Scientist: The target is a PASTA domain-containing protein from Arthrobacter, possibly just one domain of it: MAAAAPTAAAIIPATAVIPANVVGMNAEALDDELSLLGFKKVIYNSDTGKTVLLLSNWTVTGIDNAGAEQAVDKAVVVHVTK

The starting nanobody, numbered sequentially, is: EVQLVESGGGLVQPGGSLRLSCTTSTSLSSINYLGWYRQAPGKQRELVASIGRIISPQYADSMKGRFTISRDNARNTVFLEMNNLTTEDTAVYYCNARYLDGNKRVEEYWGQGTQVTVSS

This is the structural model for those sequences.
């Protein structure tokens, strides 16, 4: 007798909503919020091309796809300035 | 450890409304993220609405305009107001709480769920 096939629900990535209205936030604070929303990877791009190392030194200038529902495994792109 | 208790589910006719409540065992001010999720039979658990300490309320696209999340910190309770319900809203609704520990690790807790059934 064939057993019922298991549901593969655990394989499909969960989604979360990329927050809007984040311009002006400290980048470390936004990083904490993105983690709490479930996002697993965040890319920080600086307006000068400098390497972003200590997030608390940076201010958010934008976030790609603000307000969009996005898989948590997909990277979130955040733009920052000093 | 955070314990979450949902209430307010039940049977309702299409076009009806329900308010779900989730009471937490710890102060809402210490919880960084509160969310409502739902799971219909044969489907994955999906986001309905969430509210943070800093970030404004977020809603899954299909819920916008019909559902409202809110919280009452004094009563350690988060609410989900559901209006204009359809049979497609039938699911178990779960309360979820998250916070960052001292090592920036996300700790996550779930309630046991409350059934919402929309049927004529």
């Amino acid at each position: 007798m064939a057993a019922a096939a298991p549901t593969a629900a655990a394989i499909i990535p969960a989604t979360a909503v990329i927050p809007a209205n984040v311009v002006g936030m400290n980048a470390e604070a936004l990083d904490d919020e993105l983690s709490l929303l479930g996002f697993k990877k965040v890319i920080y791009n600086s307006d000068t091309g400098k390497t972003v190392l200590l997030l608390s030194n940076w201010t958010v200038t934008g976030i790609d796809n603000a307000g969009a529902e996005q898989a948590v495994d997909k990277a979130v792109v955040v733009h920052v300035t000093k | 450890e955070v314990q979450l208790v949902e209430s307010g589910g039940g049977l309702v006719q299409p076009g009806g409304s329900l308010r779900l409540s989730c009471t937490t065992s710890t102060s809402l001010s210490s919880i960084n993220y509160l969310g409502w999720y739902r799971q219909a039979p044969g489907k994955q658990r999906e986001l309905v609405a969430s509210i943070g300490r800093i970030i404004s309320p977020q809603y899954a696209d299909s819920m916008k305009g019909r559902f409202t999340i809110s919280r009452d910190n004094a009563r350690n309770t988060v609410f989900l107001e559901m209006n204009n319900l359809t049979t497609e809203d039938t699911a178990v609704y779960y309360c979820n709480a998250r916070y960052l520990d001292g090592n920036k690790r996300v700790e996550e807790y779930w309630g046991q769920g409350t059934q919402v059934t929309v049927s004529s």

Colleague: Every structure and binding effect here is computed, not measured.

Scientist: The first trial is I54V/I55V/Q58R. In CDR2, Ile54 touches target Glu33, Ile55 target Pro19, Met25 and Glu33, and Gln58 target Val17 and Pro19. Predicted recognition suffers: true?

Colleague: True, severely, and no reliable pose emerges. Shorter side chains and a charge near nonpolar residues may spoil the fit, but their effects can't be separated.

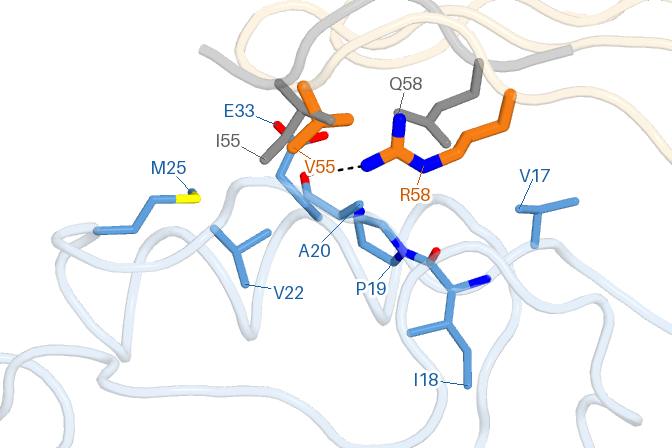
I55V and Q58R near target Val17, Pro19, Met25 and Glu33, with old side chains gray, new ones orange and target residues blue. Each close-up shows one of several predicted models, with close polar atoms joined by dashes; the text counts only contacts that most of the models share.

Scientist: Y33S changes a CDR1 tyrosine lying against target Leu36 and Leu37. Is that a predicted gain, loss or neutral?

Colleague: A loss. Serine reaches only Leu36, though binder Tyr37 picks up target Pro13. It is probably too small to cover both leucines.

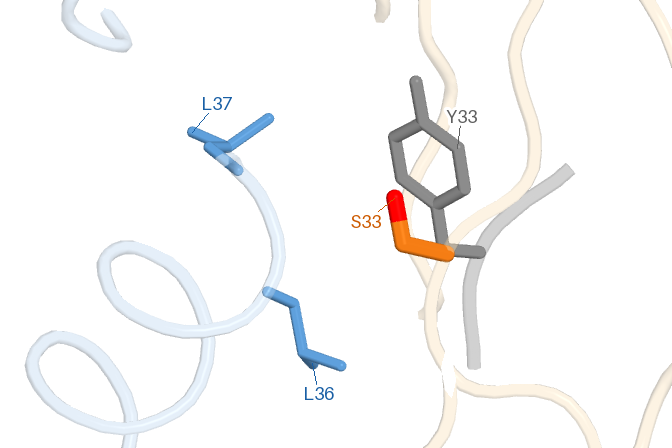
Y33S beside target Leu36 and Leu37.

Scientist: In N32E/Y99I/L100P, CDR1's Asn32 contacts target Leu36, while CDR3's Tyr99 grazes it and Leu100 meets it and target Asp32. I claim better predicted binding. Agree?

Colleague: Disagree; it's far worse, with no dependable pose. Proline could distort the loop, or glutamate could repel the acidic target helix.

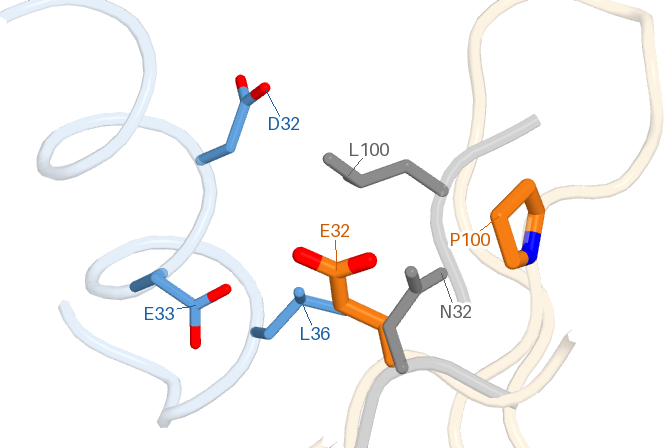
L100P and N32E overlaid on the template's pose, near target Asp32, Glu33 and Leu36.

Scientist: Take I54L/R98L/Y99L. Ile54 touches target Glu33 and Tyr99 grazes target Leu36. CDR3's Arg98 rests on Leu36 and hydrogen-bonds to the target backbone at Leu36 and Leu37. The predicted effect?

Colleague: Negative, strongly. The binder can't be placed confidently. Leucine's side chain cannot make Arg98's hydrogen bonds, which may contribute.

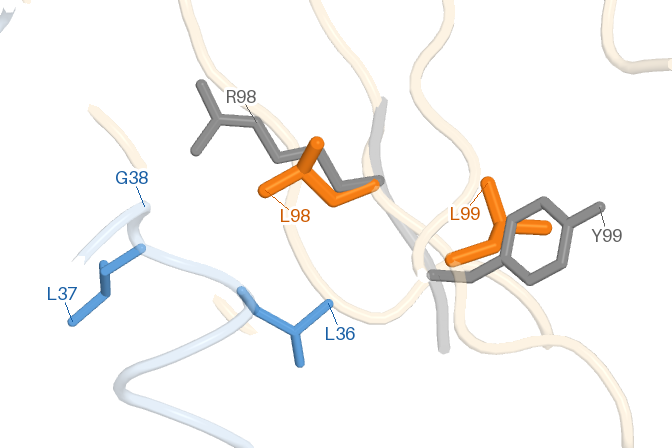
R98L and Y99L overlaid on the template's pose, near target Leu36, Leu37 and Gly38.

Scientist: In G52L/G102R/V106I, neither Gly52 in CDR2 nor Gly102 in CDR3 has a lasting contact, while Val106 touches target Ser35 and Leu36. Does the modelled complex tighten or loosen?

Colleague: It tightens, and this becomes the template. Leu52 reaches target Glu33, Leu36 and Leu37, and binder Ile54 and Ile55 gain backbone hydrogen bonds to Glu33. Ile106 keeps valine's partners; Arg102 finds none. Leu52 plausibly fills a hydrophobic gap, though it isn't isolated.

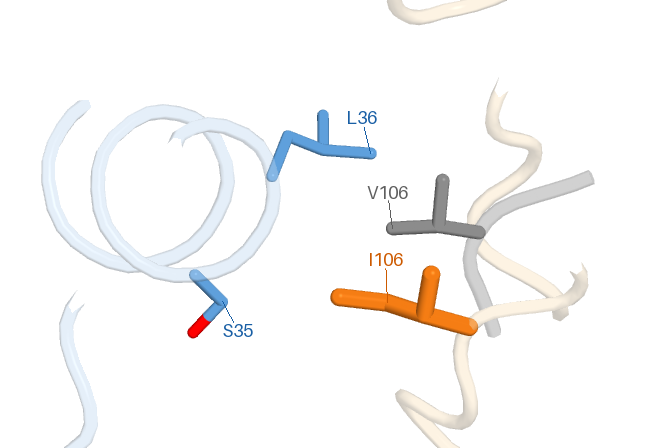
V106I beside target Ser35 and Leu36.

Scientist: With Y33S/L52A/Y99W, Tyr33 and Leu52 start against both target leucines, Leu52 also against target Glu33, and Tyr99 just brushes Leu36. Would the binder be expected to lose grip?

Colleague: Yes, badly. Ser33 and Ala52 only skim target Leu36 and Glu33 respectively, and Trp99 has no steady partner. The binder shifts, making new contacts elsewhere but losing the backbone bonds to Glu33. Shrinking both side chains probably uncovers the leucines.

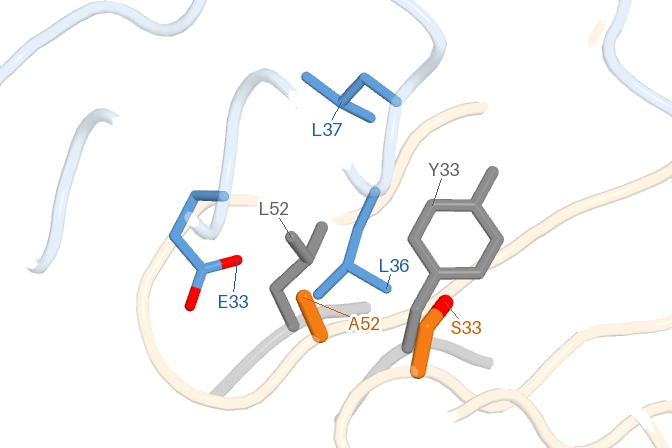
L52A and Y33S near target Glu33, Leu36 and Leu37.

Scientist: R105K replaces a CDR3 arginine with no stable contact. It impairs predicted recognition: true?

Colleague: Not true; recognition stays about steady, so the template stands. Lysine keeps the charge and also lacks a partner, although the pose moves and binder Arg45 and Trp110 meet target Pro6.

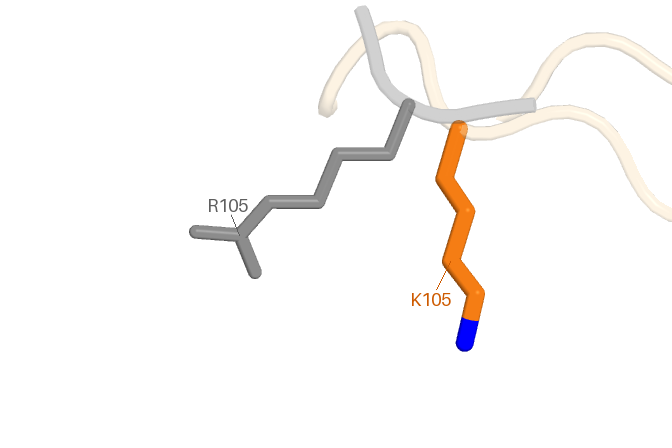
R105K, with no target residue close enough to draw.

Scientist: Consider L52V/R98P/Y99F. Leu52 contacts target Glu33, Leu36 and Leu37, Arg98 bonds to Leu36's backbone, and Tyr99 skims Leu36. Predicted gain, loss or neutral?

Colleague: A large loss, without a trustworthy pose. Valine has less reach and proline cannot donate hydrogen bonds, so both are suspects.

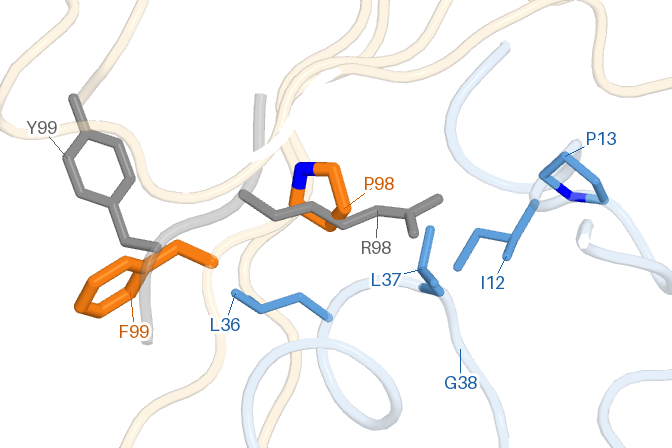
R98P and Y99F near target Leu36, Leu37 and Gly38.

Scientist: L52Q/L100A/I106L alters residues around target Leu36. Leu52 also touches target Glu33 and Leu37, Leu100 target Asp32, and Ile106 target Ser35. It's a better predicted binder: agree?

Colleague: Disagree; it's much worse, and its placement is uncertain. Making that nonpolar cover more polar, smaller and differently branched probably disrupts it.

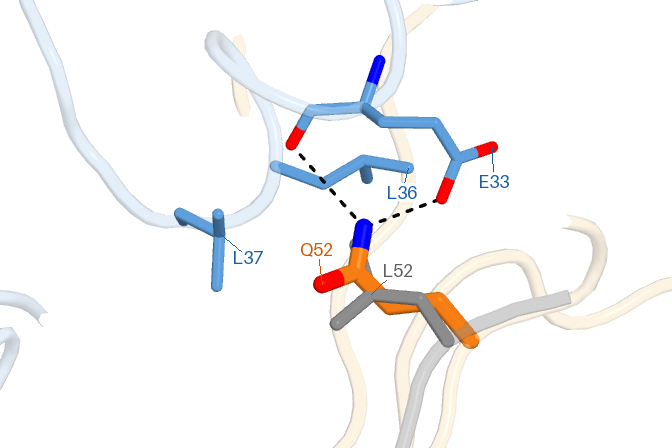
L52Q near target Glu33, Leu36 and Leu37.

Scientist: L100R alone replaces the leucine against target Asp32 and Leu36. What's the predicted effect?

Colleague: Negative. Arg100 hydrogen-bonds to target Ser35 and Asp32's backbone but leaves Leu36. Binder Arg98 gains a bond to target Leu37, while Ile54 loses its bond to target Glu33. The new bonds apparently don't repay the lost hydrophobic contact.

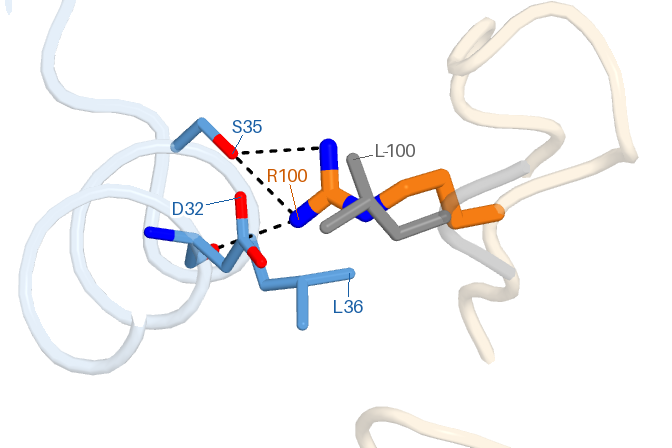
L100R near target Asp32, Ser35 and Leu36.

Scientist: E107D shortens a CDR3 glutamate that has no steady partner. Is the modelled complex tighter or looser?

Colleague: Tighter, so the template takes it. Asp107 has no steady partner either, and the contacts don't explain the gain.

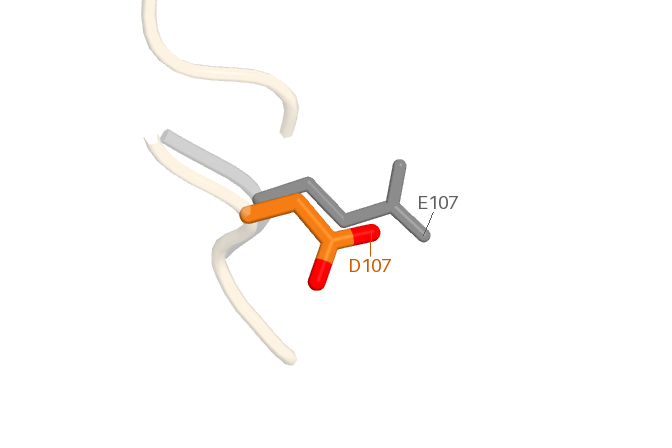
E107D, with no target residue near enough to show.

Scientist: R98L by itself replaces the arginine that lies on target Leu36 and bonds to its backbone. Would the predicted grip loosen?

Colleague: Yes. Leu98 still touches Leu36, but the hydrogen bond goes. The pose shifts, pulling binder Leu100 off Leu36 and Ile106 off target Ser35. Arginine likely anchors the loop.

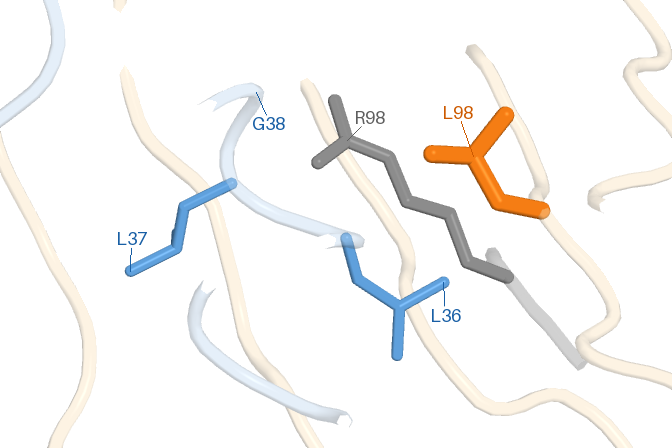
R98L beside target Leu36, Leu37 and Gly38.

Scientist: Now I55R. Ile55 contacts target Pro19, Met25 and Leu37, with a backbone bond to target Glu33. Predicted recognition is impaired: true?

Colleague: Not true; it improves, and I55R joins the template. Arg55 keeps Pro19, forms a salt bridge with Glu33 and hydrogen-bonds to target Ala20's backbone. As the pose shifts, binder Arg98 bonds to Leu37 and Ile54 loses most of its contact. A long cationic side chain seems to suit this partly acidic site.

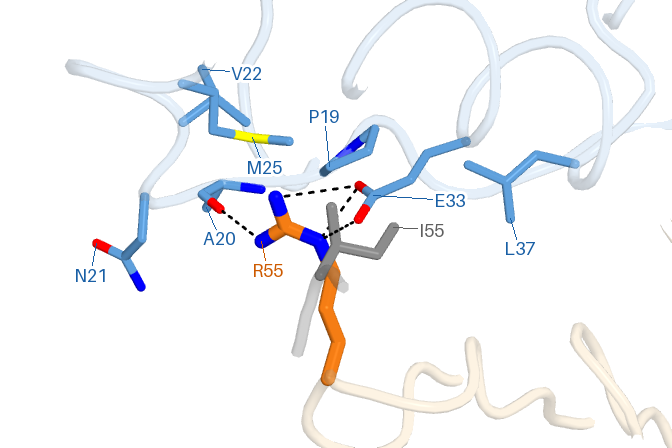
I55R among target Pro19, Ala20, Met25, Glu33 and Leu37.

Scientist: In L52A/R98I/Y99F, Leu52 touches target Glu33 and both leucines, Arg98 bonds to those leucines' backbone, and Tyr99 brushes target Leu36. Predicted gain, loss or neutral?

Colleague: A heavy loss, with no convincing pose. Removing Leu52's bulk and Arg98's hydrogen bonds together is the likely cause.

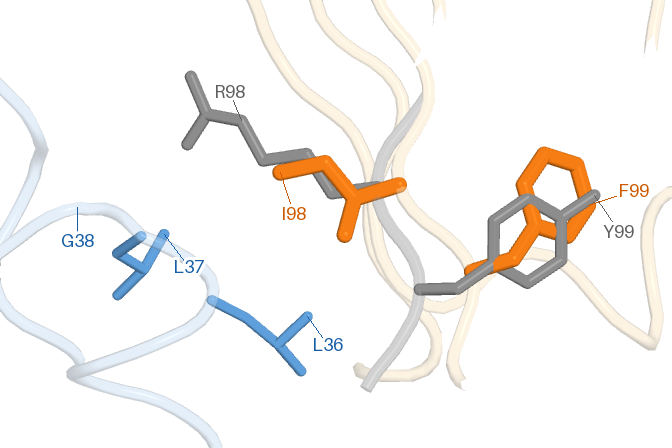
R98I and Y99F overlaid on the template's pose, near target Leu36, Leu37 and Gly38.

Scientist: For I54G/Y99F/D101R, Ile54 now only grazes target Glu33, Tyr99 grazes target Leu36, and CDR3's Asp101 has no lasting contact. I claim it beats the template in predicted binding. Agree?

Colleague: Agree, and it's the new template. Phe99 still grazes Leu36, Gly54 and Arg101 have no steady partners, and binder Gln44 leaves target Ile11. Contacts don't explain it, though added positive charge might suit the acidic helix.

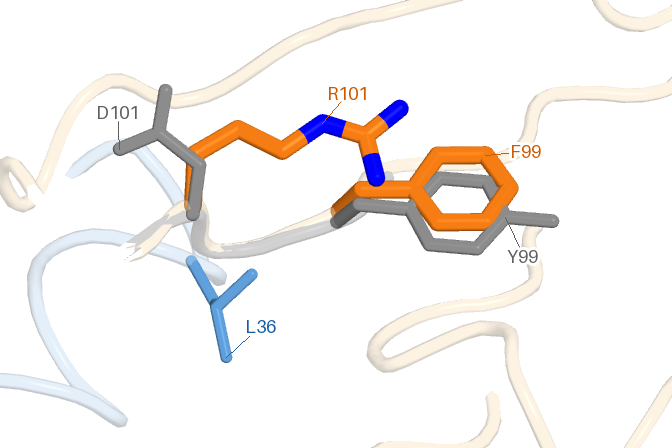
Y99F and D101R, with target Leu36.

Scientist: R98P alone replaces the arginine bonded to the backbone of target Leu36 and Leu37. The predicted effect?

Colleague: Negative, sharply. Pro98 touches Leu36 without those bonds, and binder Asn32 loses Leu36. It fares worse than leucine did on an earlier template, perhaps because proline also strains the backbone.

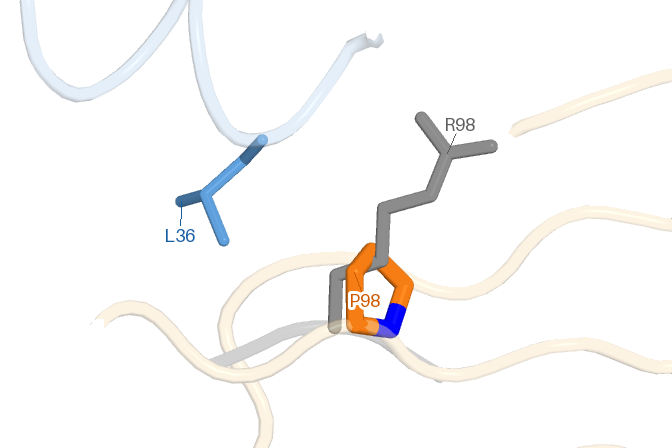
R98P beside target Leu36, with the old binder overlaid on the new pose.

Scientist: What about Y33S on this template, where Tyr33 contacts target Leu37? Does the modelled complex tighten or loosen?

Colleague: It loosens. Ser33 merely skims target Leu36, the pose shifts, and binder Tyr37 again meets target Pro13. The ring's reach still seems to matter.

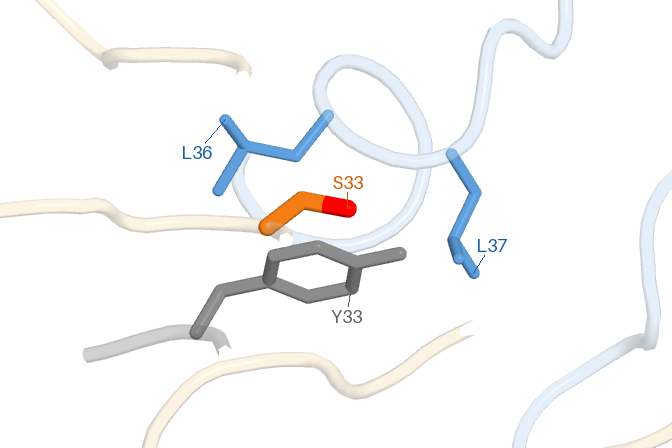
Y33S near target Leu36 and Leu37.

Scientist: Which design is best overall?

Colleague: The template carrying G52L/I54G/I55R/Y99F/D101R/G102R/V106I/E107D, predicted to bind far better than the start, with a confident interface: EVQLVESGGGLVQPGGSLRLSCTTSTSLSSINYLGWYRQAPGKQRELVASILRGRSPQYADSMKGRFTISRDNARNTVFLEMNNLTTEDTAVYYCNARFLRRNKRIDEYWGQGTQVTVSS

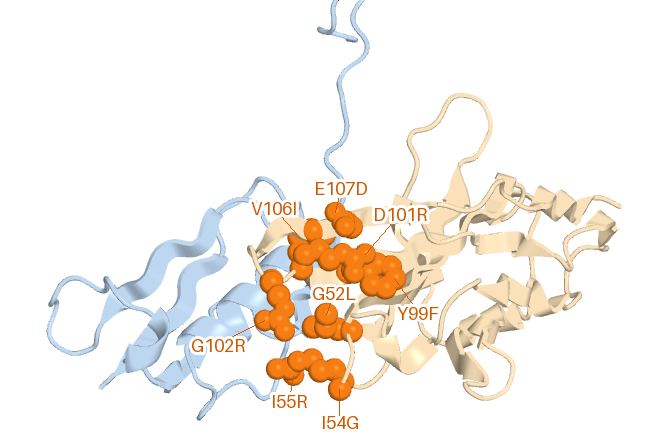
The final complex, target pale blue and binder pale orange, with side chains that differ from the start as orange spheres.

Scientist: So what does this target want from a binder?

Colleague: The predictions favor hydrophobic cover over target Leu36 and Leu37, from binder Tyr33, Leu52, Leu100 and Ile106, with Arg98 hydrogen-bonding to the backbone there. They favor positive charge facing the helix's acids: binder Arg55 pairs with target Glu33, and Lys104, never varied, with target Glu28 and Asp32.

They disfavor serine at binder position 33, arginine at 100, and leucine or especially proline at 98. Smaller or polar residues at 52 also look risky, though they appear only alongside other mutations.